A phenylalanine on a helix, lying beside an exposed strand edge, marked the binding site on the target, an HTH asnC-type domain-containing protein. Its partner was a 72-residue minibinder. All structures and binding effects were predicted by computation, not measured experimentally.

Target sequence: MKLNSIRNASVGPETLNGKAKLDDLDLAILRELQEECRTPLQEIAERVGAAVSTVHYRVKRLEREGVIEGYHAKINPEKMDLEYITAIRVSADYASGYYSVIGDELAKIPGVWAVYLVLGDYDFLVLTRSKDREEFLKIIDNAIQVKGLKKTSTQVVAKLIKEDPRLVF

Starting binder: RDPTPHFKTLAAAKAYAEDFLEEFRNDDERHDEVYEADYEVEDLGGGLYRYSGYYYTDKGREYSIEFEVQVN

Modelled complex:
């Protein structure tokens, strides 16, 4: 192991402006962390062909610059009996005010895990996850209480084919 | 796990579906009164049925729900 190559590799290609440009080493580290974030840095370093000190520095920079926003346990919804899924299309009453407020209120509802402001003939796509229809009814009750909703159209998901939050790069 | 409920008889499946449609209509937390509801059932074949409910309230809001039941 040569100290000069380690020192050179520990600094990414550009850190000015507070926005890092990601090089191939950064991307390799992100791929490893996305597969398993508890992998020891020494093991990641071996896999990506870099010194442990370099990987440590890169991970800290990726965290500081917001490329890595955080770490969460991936919980198996089946083991929690959280397999009841719905997609809700939501239309807002134009006279009620600001769409961003409505979207924020929908996003606060327990059991809602995604809210998208969409283009087209409705305003929001809301995805929910709960134990069963009884728990889903509580979610829709909370959604209905959001001021400015005019219409909802709910589809119960018949089958989960793929749900993978990992990014491809 | 398959979230579509399975039933041995058509009668049991209908009872489940109609109960769900009425629960969706009559939830105390809505505060609106549903003055009109339209229900639809589609036979998709192979014992699979799709139920739809469309609800119109006294405060001008509209709700709908769509779900399936399977008869084996």
């Amino acid at each position: 192991m040569k100290l000069n190559s380690i020192r050179n590799a520990s600094v990414g290609p550009e850190t000015l402006n507070g926005k890092a440009k990601l090089d191939d080493l950064d991307l390799a580290i992100l791929r490893e962390l996305q597969e398993e974030c508890r992998t020891p840095l020494q093991e990641i370093a071996e896999r990506v062909g870099a010194a442990v000190s370099t990987v440590h520095y890169r991970v800290k920079r990726l965290e500081r610059e917001g490329v890595i926003e955080g770490y969460h346990a991936k919980i198996n919804p089946e083991k929690m009996d959280l397999e009841y899924i719905t997609a809700i299309r939501v239309s807002a009453d134009y006279a009620s005010g600001y769409y961003s407020v409505i979207g924020d209120e929908l996003a606060k509802i327990p059991g809602v895990w995604a809210v998208y402001l969409v283009l087209g003939d409705y305003d929001f796509l809301v995805l929910t996850r709960s134990k069963d229809r009884e728990e889903f009814l509580k979610i829709i009750d909370n959604a209905i209480q959001v001021k400015g909703l005019k219409k909802t159209s709910t589809q119960v998901v018949a089958k989960l084919i793929k749900e993978d939050p990992r990014l491809v790069f | 796990r398959d979230p579509t409920p399975h039933f041995k008889t058509l009668a049991a499946a209908k009872a489940y579906a109609e109960d769900f449609l009425e629960e969706f209509r009559n939830d105390d937390e809505r505060h609106d009164e549903v003055y009109e509801a339209d229900y639809e059932v589609e036979d998709l074949g192979g014992g699979l049925y799709r139920y739809s409910g469309y609800y119109y309230t006294d405060k001008g809001r509209e709700y709908s729900i769509e779900f399936e039941v399977q008869v084996n």

The binder's third strand paired with target residues Lys150 to Val156, its first helix lay against the target helix bearing Phe136, and its N-terminal loop reached Glu83 and Ala158. Residues numbered above 72 are the target's throughout, and the others the binder's. Each mutant was compared with its parent, the best design up to that point.

## Mutant 1: positions 63 and 68

The binder received phenylalanine in place of Tyr63, which rested against target Ile144 and Thr152, and serine in place of Glu68, which grazed Ala158. These strand swaps were predicted to boost binding, and both were kept. Phe63 retained both contacts, while the binder's loop gained interactions with Glu78, Ala158 and Lys159. Shedding a hydroxyl may have suited nonpolar Ile144, but neither swap was tested alone.

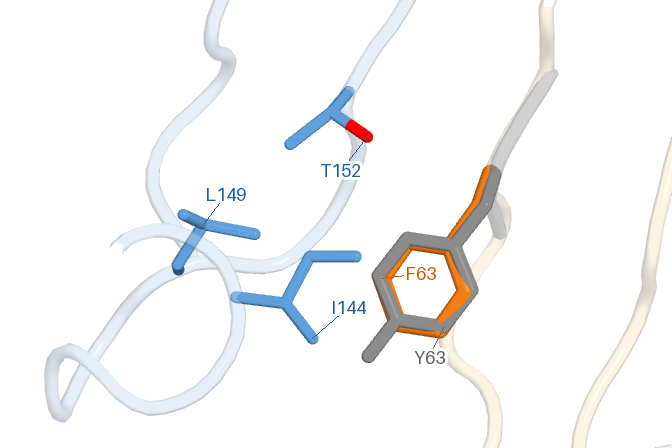
Phenylalanine in place of Tyr63 near Ile144, Leu149 and Thr152, with the old side chain gray, the new one orange and target residues blue. In every panel, a dashed line is a polar contact in that particular model; the discussion ignores those that don't recur across predictions.

## Mutant 2: position 30

Lysine was put in place of Arg30, a helix residue that formed a salt bridge with target Asp141 and touched Ile144. The swap was predicted to be neutral, and the parent stayed. Lys30 made no lasting target contact, suggesting that the arginine's interactions contributed little.

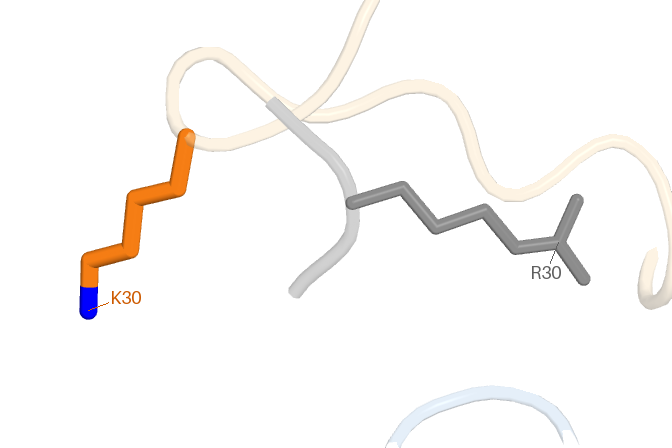
Lysine in place of Arg30, with the parent laid onto the new pose and no target residue close enough to draw.

## Mutant 3: positions 20 and 63

This mutant carried tryptophan in place of Phe20, which reached from the helix to target Arg133, Phe136, Leu137 and Val156, and aspartate in place of Phe63, beside Ile144 and Thr152. A large predicted loss ruled it out. No bound arrangement could be modelled reliably. Tryptophan may have been too bulky, and a carboxylate costly to bury, but their effects could not be separated.

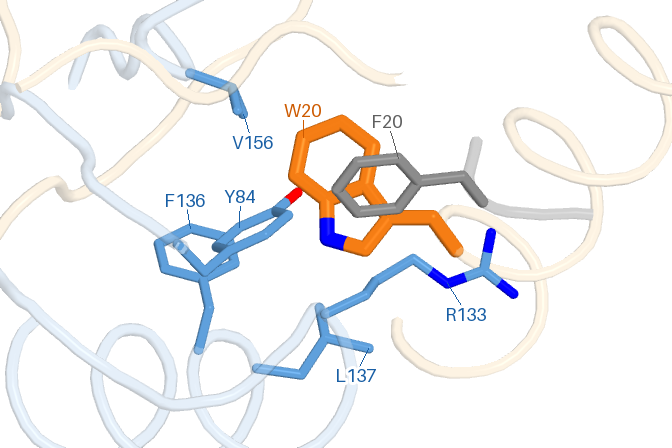
Tryptophan in place of Phe20, laid onto the parent's pose near target Tyr84, Arg133, Phe136, Leu137 and Val156.

## Mutant 4: positions 20 and 65

Valine in place of Phe20, in that same largely nonpolar patch, accompanied methionine in place of Ile65, a strand residue touching target Phe136 and Thr154. The pair was predicted to diminish binding and was dropped. Met65 preserved the isoleucine's contacts, but Val20 reached only Arg133, and binder Tyr16 lost its hydrogen bond to that residue. An underfilled patch was a plausible cause, though methionine may have contributed.

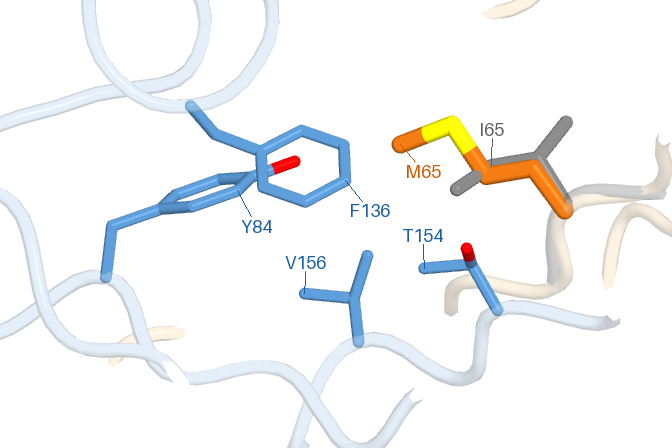
Methionine in place of Ile65, with target Tyr84, Phe136, Thr154 and Val156.

## Mutant 5: position 30

Aspartate in place of Arg30 reversed the charge of the side chain paired with target Asp141. Predicted binding was essentially unchanged, so arginine remained. Asp30 had no stable target partner, while neighboring binder His31 gained hydrogen bonds to Asp141 and Gln145. These may have compensated, although the lysine mutant had already suggested that the salt bridge was dispensable.

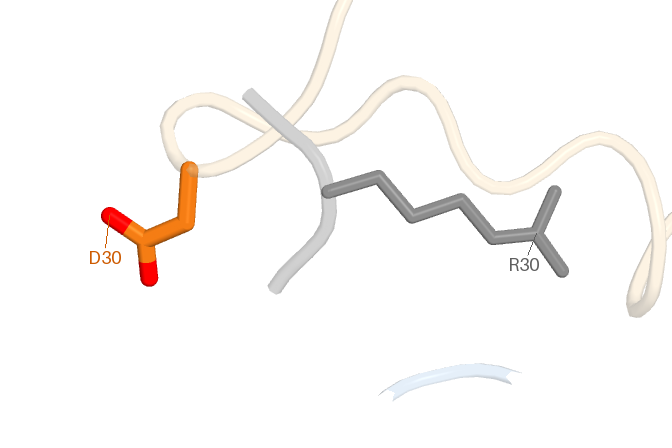
Aspartate in place of Arg30, with the parent superimposed on the new pose and no target residue near enough to show.

## Mutant 6: positions 20 and 62

Glutamate went in place of Phe20, the ring against target Phe136 and Leu137, and alanine in place of Glu62, which touched Lys151 and paired through its backbone with Lys150 and Thr152. The combination was predicted to be strongly deleterious and was discarded. It yielded no trustworthy model of the complex. Charge in the nonpolar patch seemed the likelier problem, since alanine can still make backbone hydrogen bonds, but neither swap was isolated.

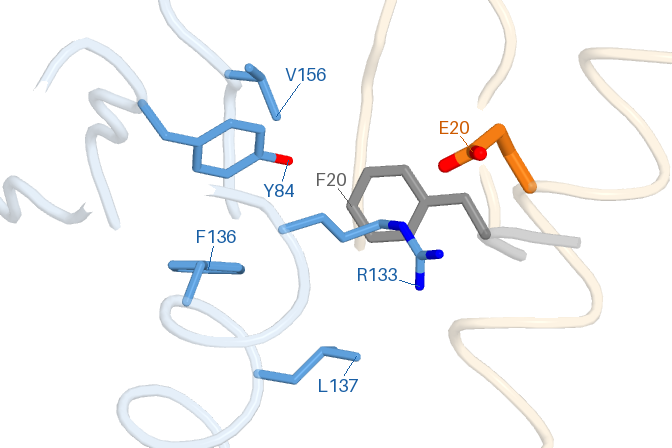
Glutamate in place of Phe20, with target Tyr84, Arg133, Phe136, Leu137 and Val156.

## Mutant 7: positions 23 and 24

The helix took glutamine in place of Glu23, which bridged to target Arg133 and touched Leu137, and tryptophan in place of Phe24, which met Phe136 and Ile140. Together they were predicted to be neutral, and neither was kept. Both new side chains leaned on Leu137, the salt bridge disappeared, and binder Ile65 gained Val156. The contacts did not clearly explain why the losses cost so little.

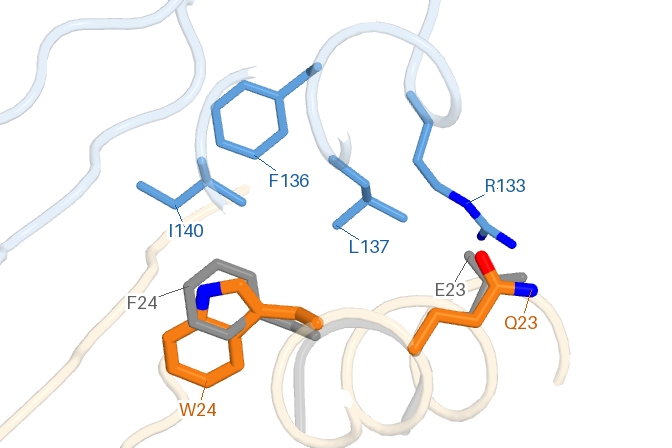
Tryptophan in place of Phe24 and glutamine in place of Glu23, with target Arg133, Phe136, Leu137 and Ile140.

## Mutant 8: positions 27 and 68

Valine was put in place of Asp27, a helix residue lying against the like-charged target Asp141, and glutamate in place of Ser68, which skimmed Ala158. The result was a predicted gain, and this mutant became the parent. Val27 nestled against Leu137, Ile140 and Asp141, whereas Glu68 remained peripheral. Trading charge repulsion for nonpolar contact was a reasonable explanation, although valine was never tested alone.

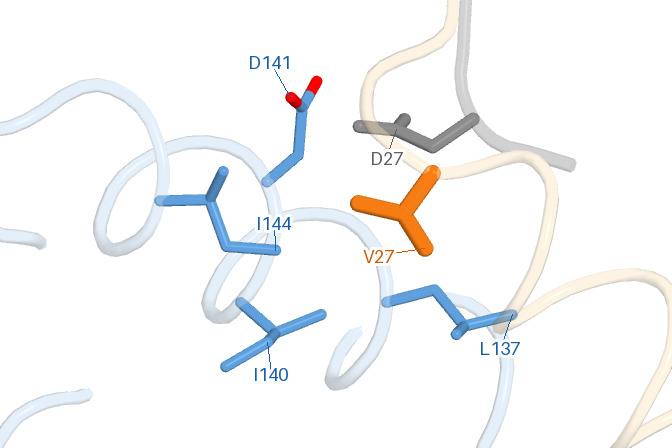
Valine in place of Asp27, with target Leu137, Ile140, Asp141 and Ile144.

## Mutant 9: position 3

The N-terminal loop received leucine in place of Pro3, which touched target Ala158 and Lys159. This swap was predicted to be beneficial and was carried forward. Leu3 additionally reached Glu83 and Ile85 and formed a backbone hydrogen bond with Ala158. Binder Arg1 and Thr4 gained hydrogen bonds to the backbones of Leu160 and Ala158, respectively. Leucine probably helped through both its longer reach and its backbone NH, which proline lacks.

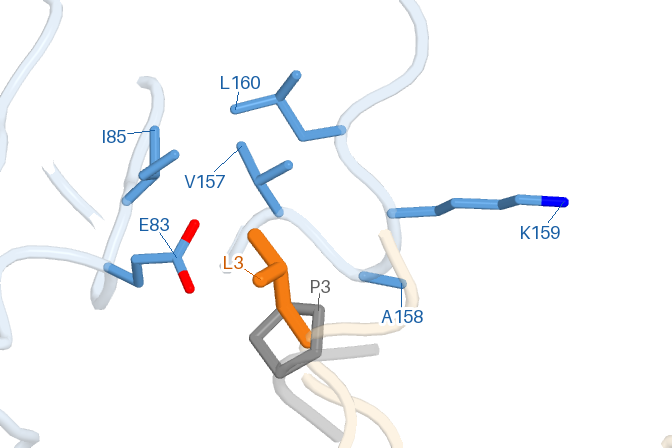
Leucine in place of Pro3, with target Glu83, Ile85 and Val157 through Leu160.

## Mutant 10: position 24

Isoleucine was tried in place of Phe24, whose ring contacted target Phe136, Leu137 and Ile140 in this parent. It was predicted to diminish binding, and phenylalanine stayed. Ile24 only brushed Leu137, and several contacts along the binder's strand shifted. Hydrophobicity alone was apparently insufficient: the position seemed to need a large side chain, consistent with the earlier tolerance of tryptophan.

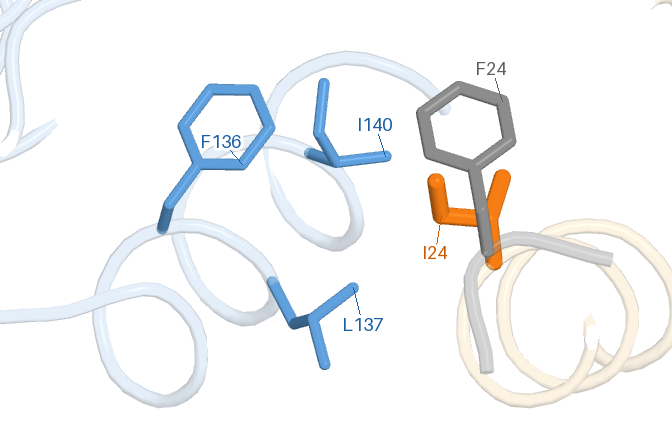
Isoleucine in place of Phe24, with target Phe136, Leu137 and Ile140.

## Mutant 11: positions 20 and 65

Isoleucine in place of Phe20 and valine in place of Ile65 altered a helix residue and a strand residue that both touched target Phe136. A predicted loss followed, leaving the parent unchanged. Ile20 retained only Arg133, and Val65 only Thr154. The smaller side chains probably left Phe136 poorly covered, though each swap's share was unknown.

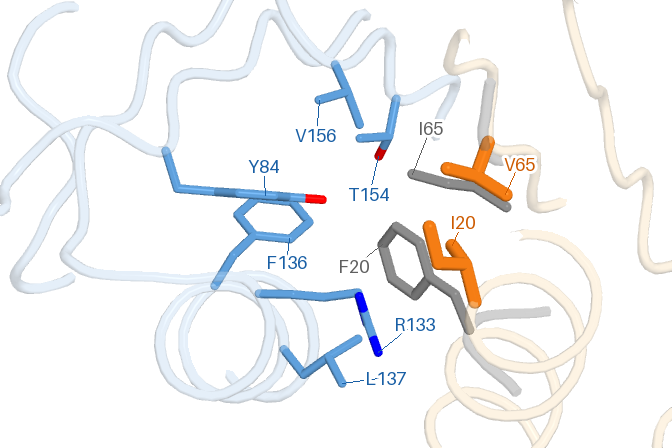
Isoleucine in place of Phe20 and valine in place of Ile65, with target residues including Arg133, Phe136, Leu137 and Thr154.

## Mutant 12: positions 64 and 65

The strand took asparagine in place of Ser64, which hydrogen-bonded to target Thr152, Ser153 and Thr154, and glutamine in place of Ile65, which lay against Phe136 and Thr154. The swaps were predicted to diminish binding sharply and were dropped. Asn64 preserved the hydrogen bonds, but Gln65 lost Phe136 and scarcely reached Thr154. This suggested, without proving, that a polar amide was ill suited beside the target's ring.

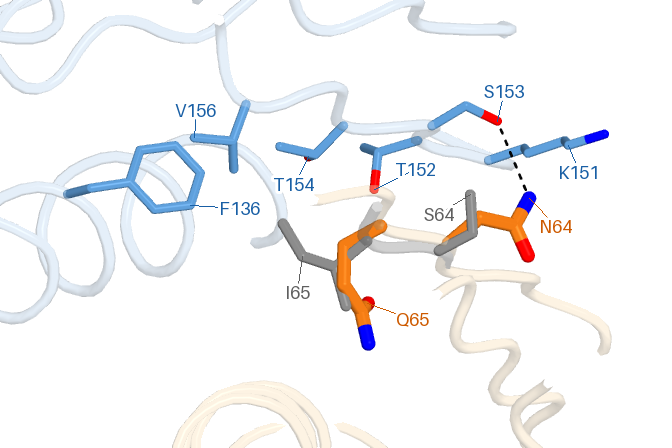
Asparagine in place of Ser64 and glutamine in place of Ile65, with target Phe136, Lys151 through Thr154, and Val156.

## Mutant 13: position 1

Lysine went in place of Arg1, the loop residue that touched target Glu78, formed a salt bridge with Glu83 and paired with the backbone of Leu160. The predicted effect was neutral, so arginine was retained. Lys1 bridged to both glutamates and kept the backbone pairing. Either positive side chain seemed to suit this acidic corner.

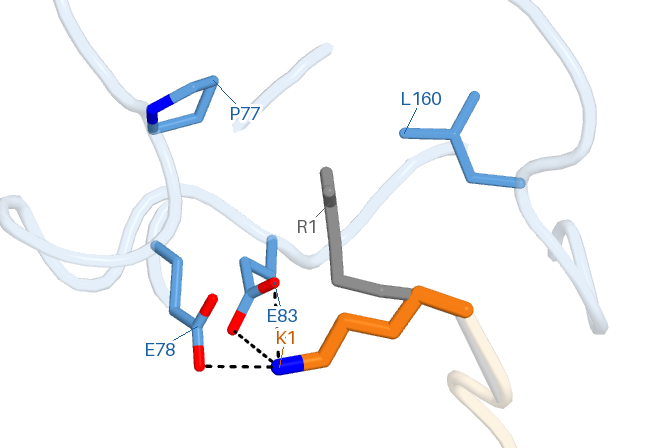
Lysine in place of Arg1, with target Pro77, Glu78, Glu83 and Leu160.

## Mutant 14: positions 1 and 24

Glycine in place of Arg1, beside target Glu78 and Glu83, was combined with isoleucine in place of Phe24, beside Phe136, Leu137 and Ile140. The mutant was predicted to be deleterious and was set aside. Gly1 kept only the backbone pairing with Leu160, and Ile24 again just grazed Leu137. Isoleucine alone had already given a predicted loss, so any cost of glycine remained unclear.

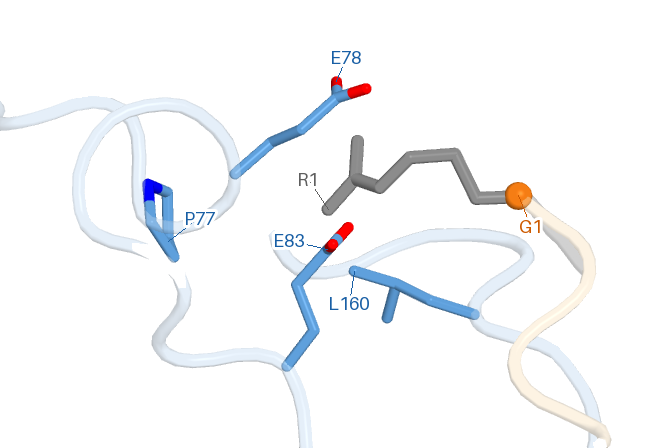
Glycine in place of Arg1, with target Pro77, Glu78, Glu83 and Leu160.

## Mutant 15: position 2

Alanine was put in place of Asp2, a loop residue in glancing contact with target Ala158 and Lys159. Neither a gain nor a loss was predicted, and the parent stood. Ala2 touched the same residues just as lightly, so this side chain probably mattered little.

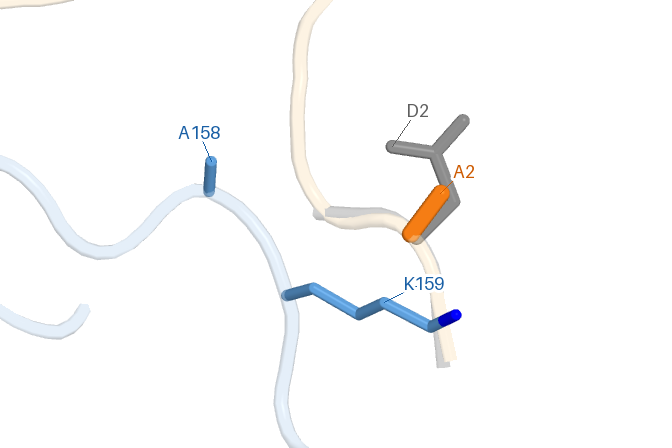
Alanine in place of Asp2, with target Ala158 and Lys159.

## Mutant 16: positions 19 and 23

The helix received proline in place of Asp19, which lightly touched target Arg133, and glycine in place of Glu23, which bridged to Arg133 and contacted Leu137. The pair gave a predicted loss and was not kept. Pro19 had no persistent contact, Gly23 hardly reached Leu137, and binder Phe24 lost Phe136 and Ile140. Proline and glycine both tend to destabilize helices, which may have mattered more than the salt bridge, whose loss mutant 7 had tolerated.

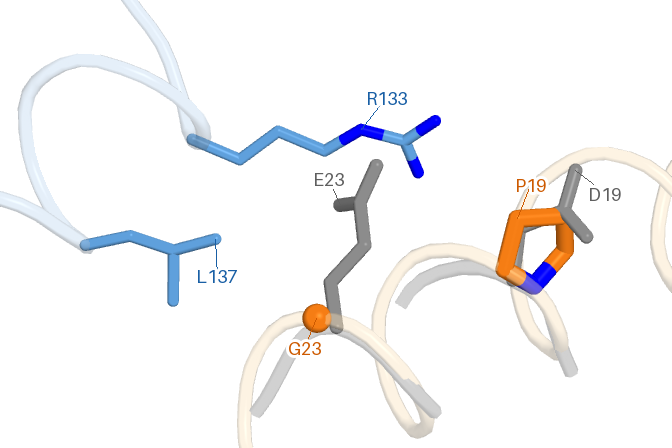
Glycine in place of Glu23 and proline in place of Asp19, with target Arg133 and Leu137.

## What the predictions favored

Mutant 9 was the best design overall, with a large predicted gain over the start. It carried leucine in place of Pro3, valine in place of Asp27 and phenylalanine in place of Tyr63, while position 68 had returned to glutamate.

Final binder: RDLTPHFKTLAAAKAYAEDFLEEFRNVDERHDEVYEADYEVEDLGGGLYRYSGYYYTDKGREFSIEFEVQVN

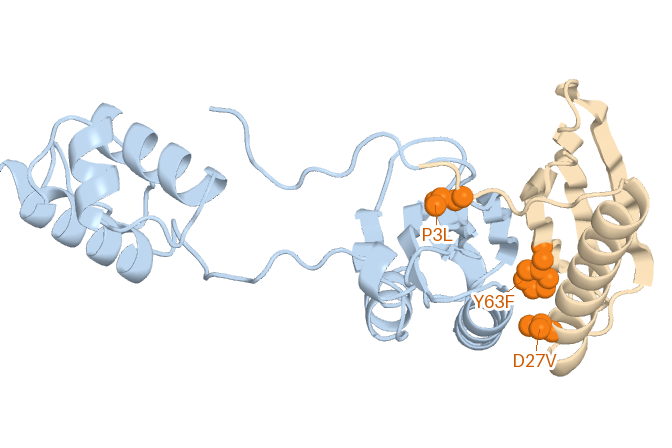
The final complex, with the target pale blue, the binder pale orange and side chains that differ from the start as orange spheres.

The predictions favored a binder that paired with the target's strand through the backbones of positions 62, 64 and 66 and covered the adjacent nonpolar surface. Around target Phe136, Leu137 and Ile140, that meant phenylalanine at binder position 20, a large aromatic at 24 and isoleucine at 65. Leucine at 3 added packing and backbone pairing at Ala158. Valine at 27 and phenylalanine at 63 also appeared favorable, though each arrived with another swap. Position 1 accepted arginine or lysine, and positions 2 and 30 tolerated changes of charge.

Largely on the evidence of paired swaps, the predictions argued against charge at 20 or 63, a smaller or bulkier residue at 20, a smaller one at 24, a polar one at 65, an acid at 27 facing target Asp141, and helix breakers at 19 and 23.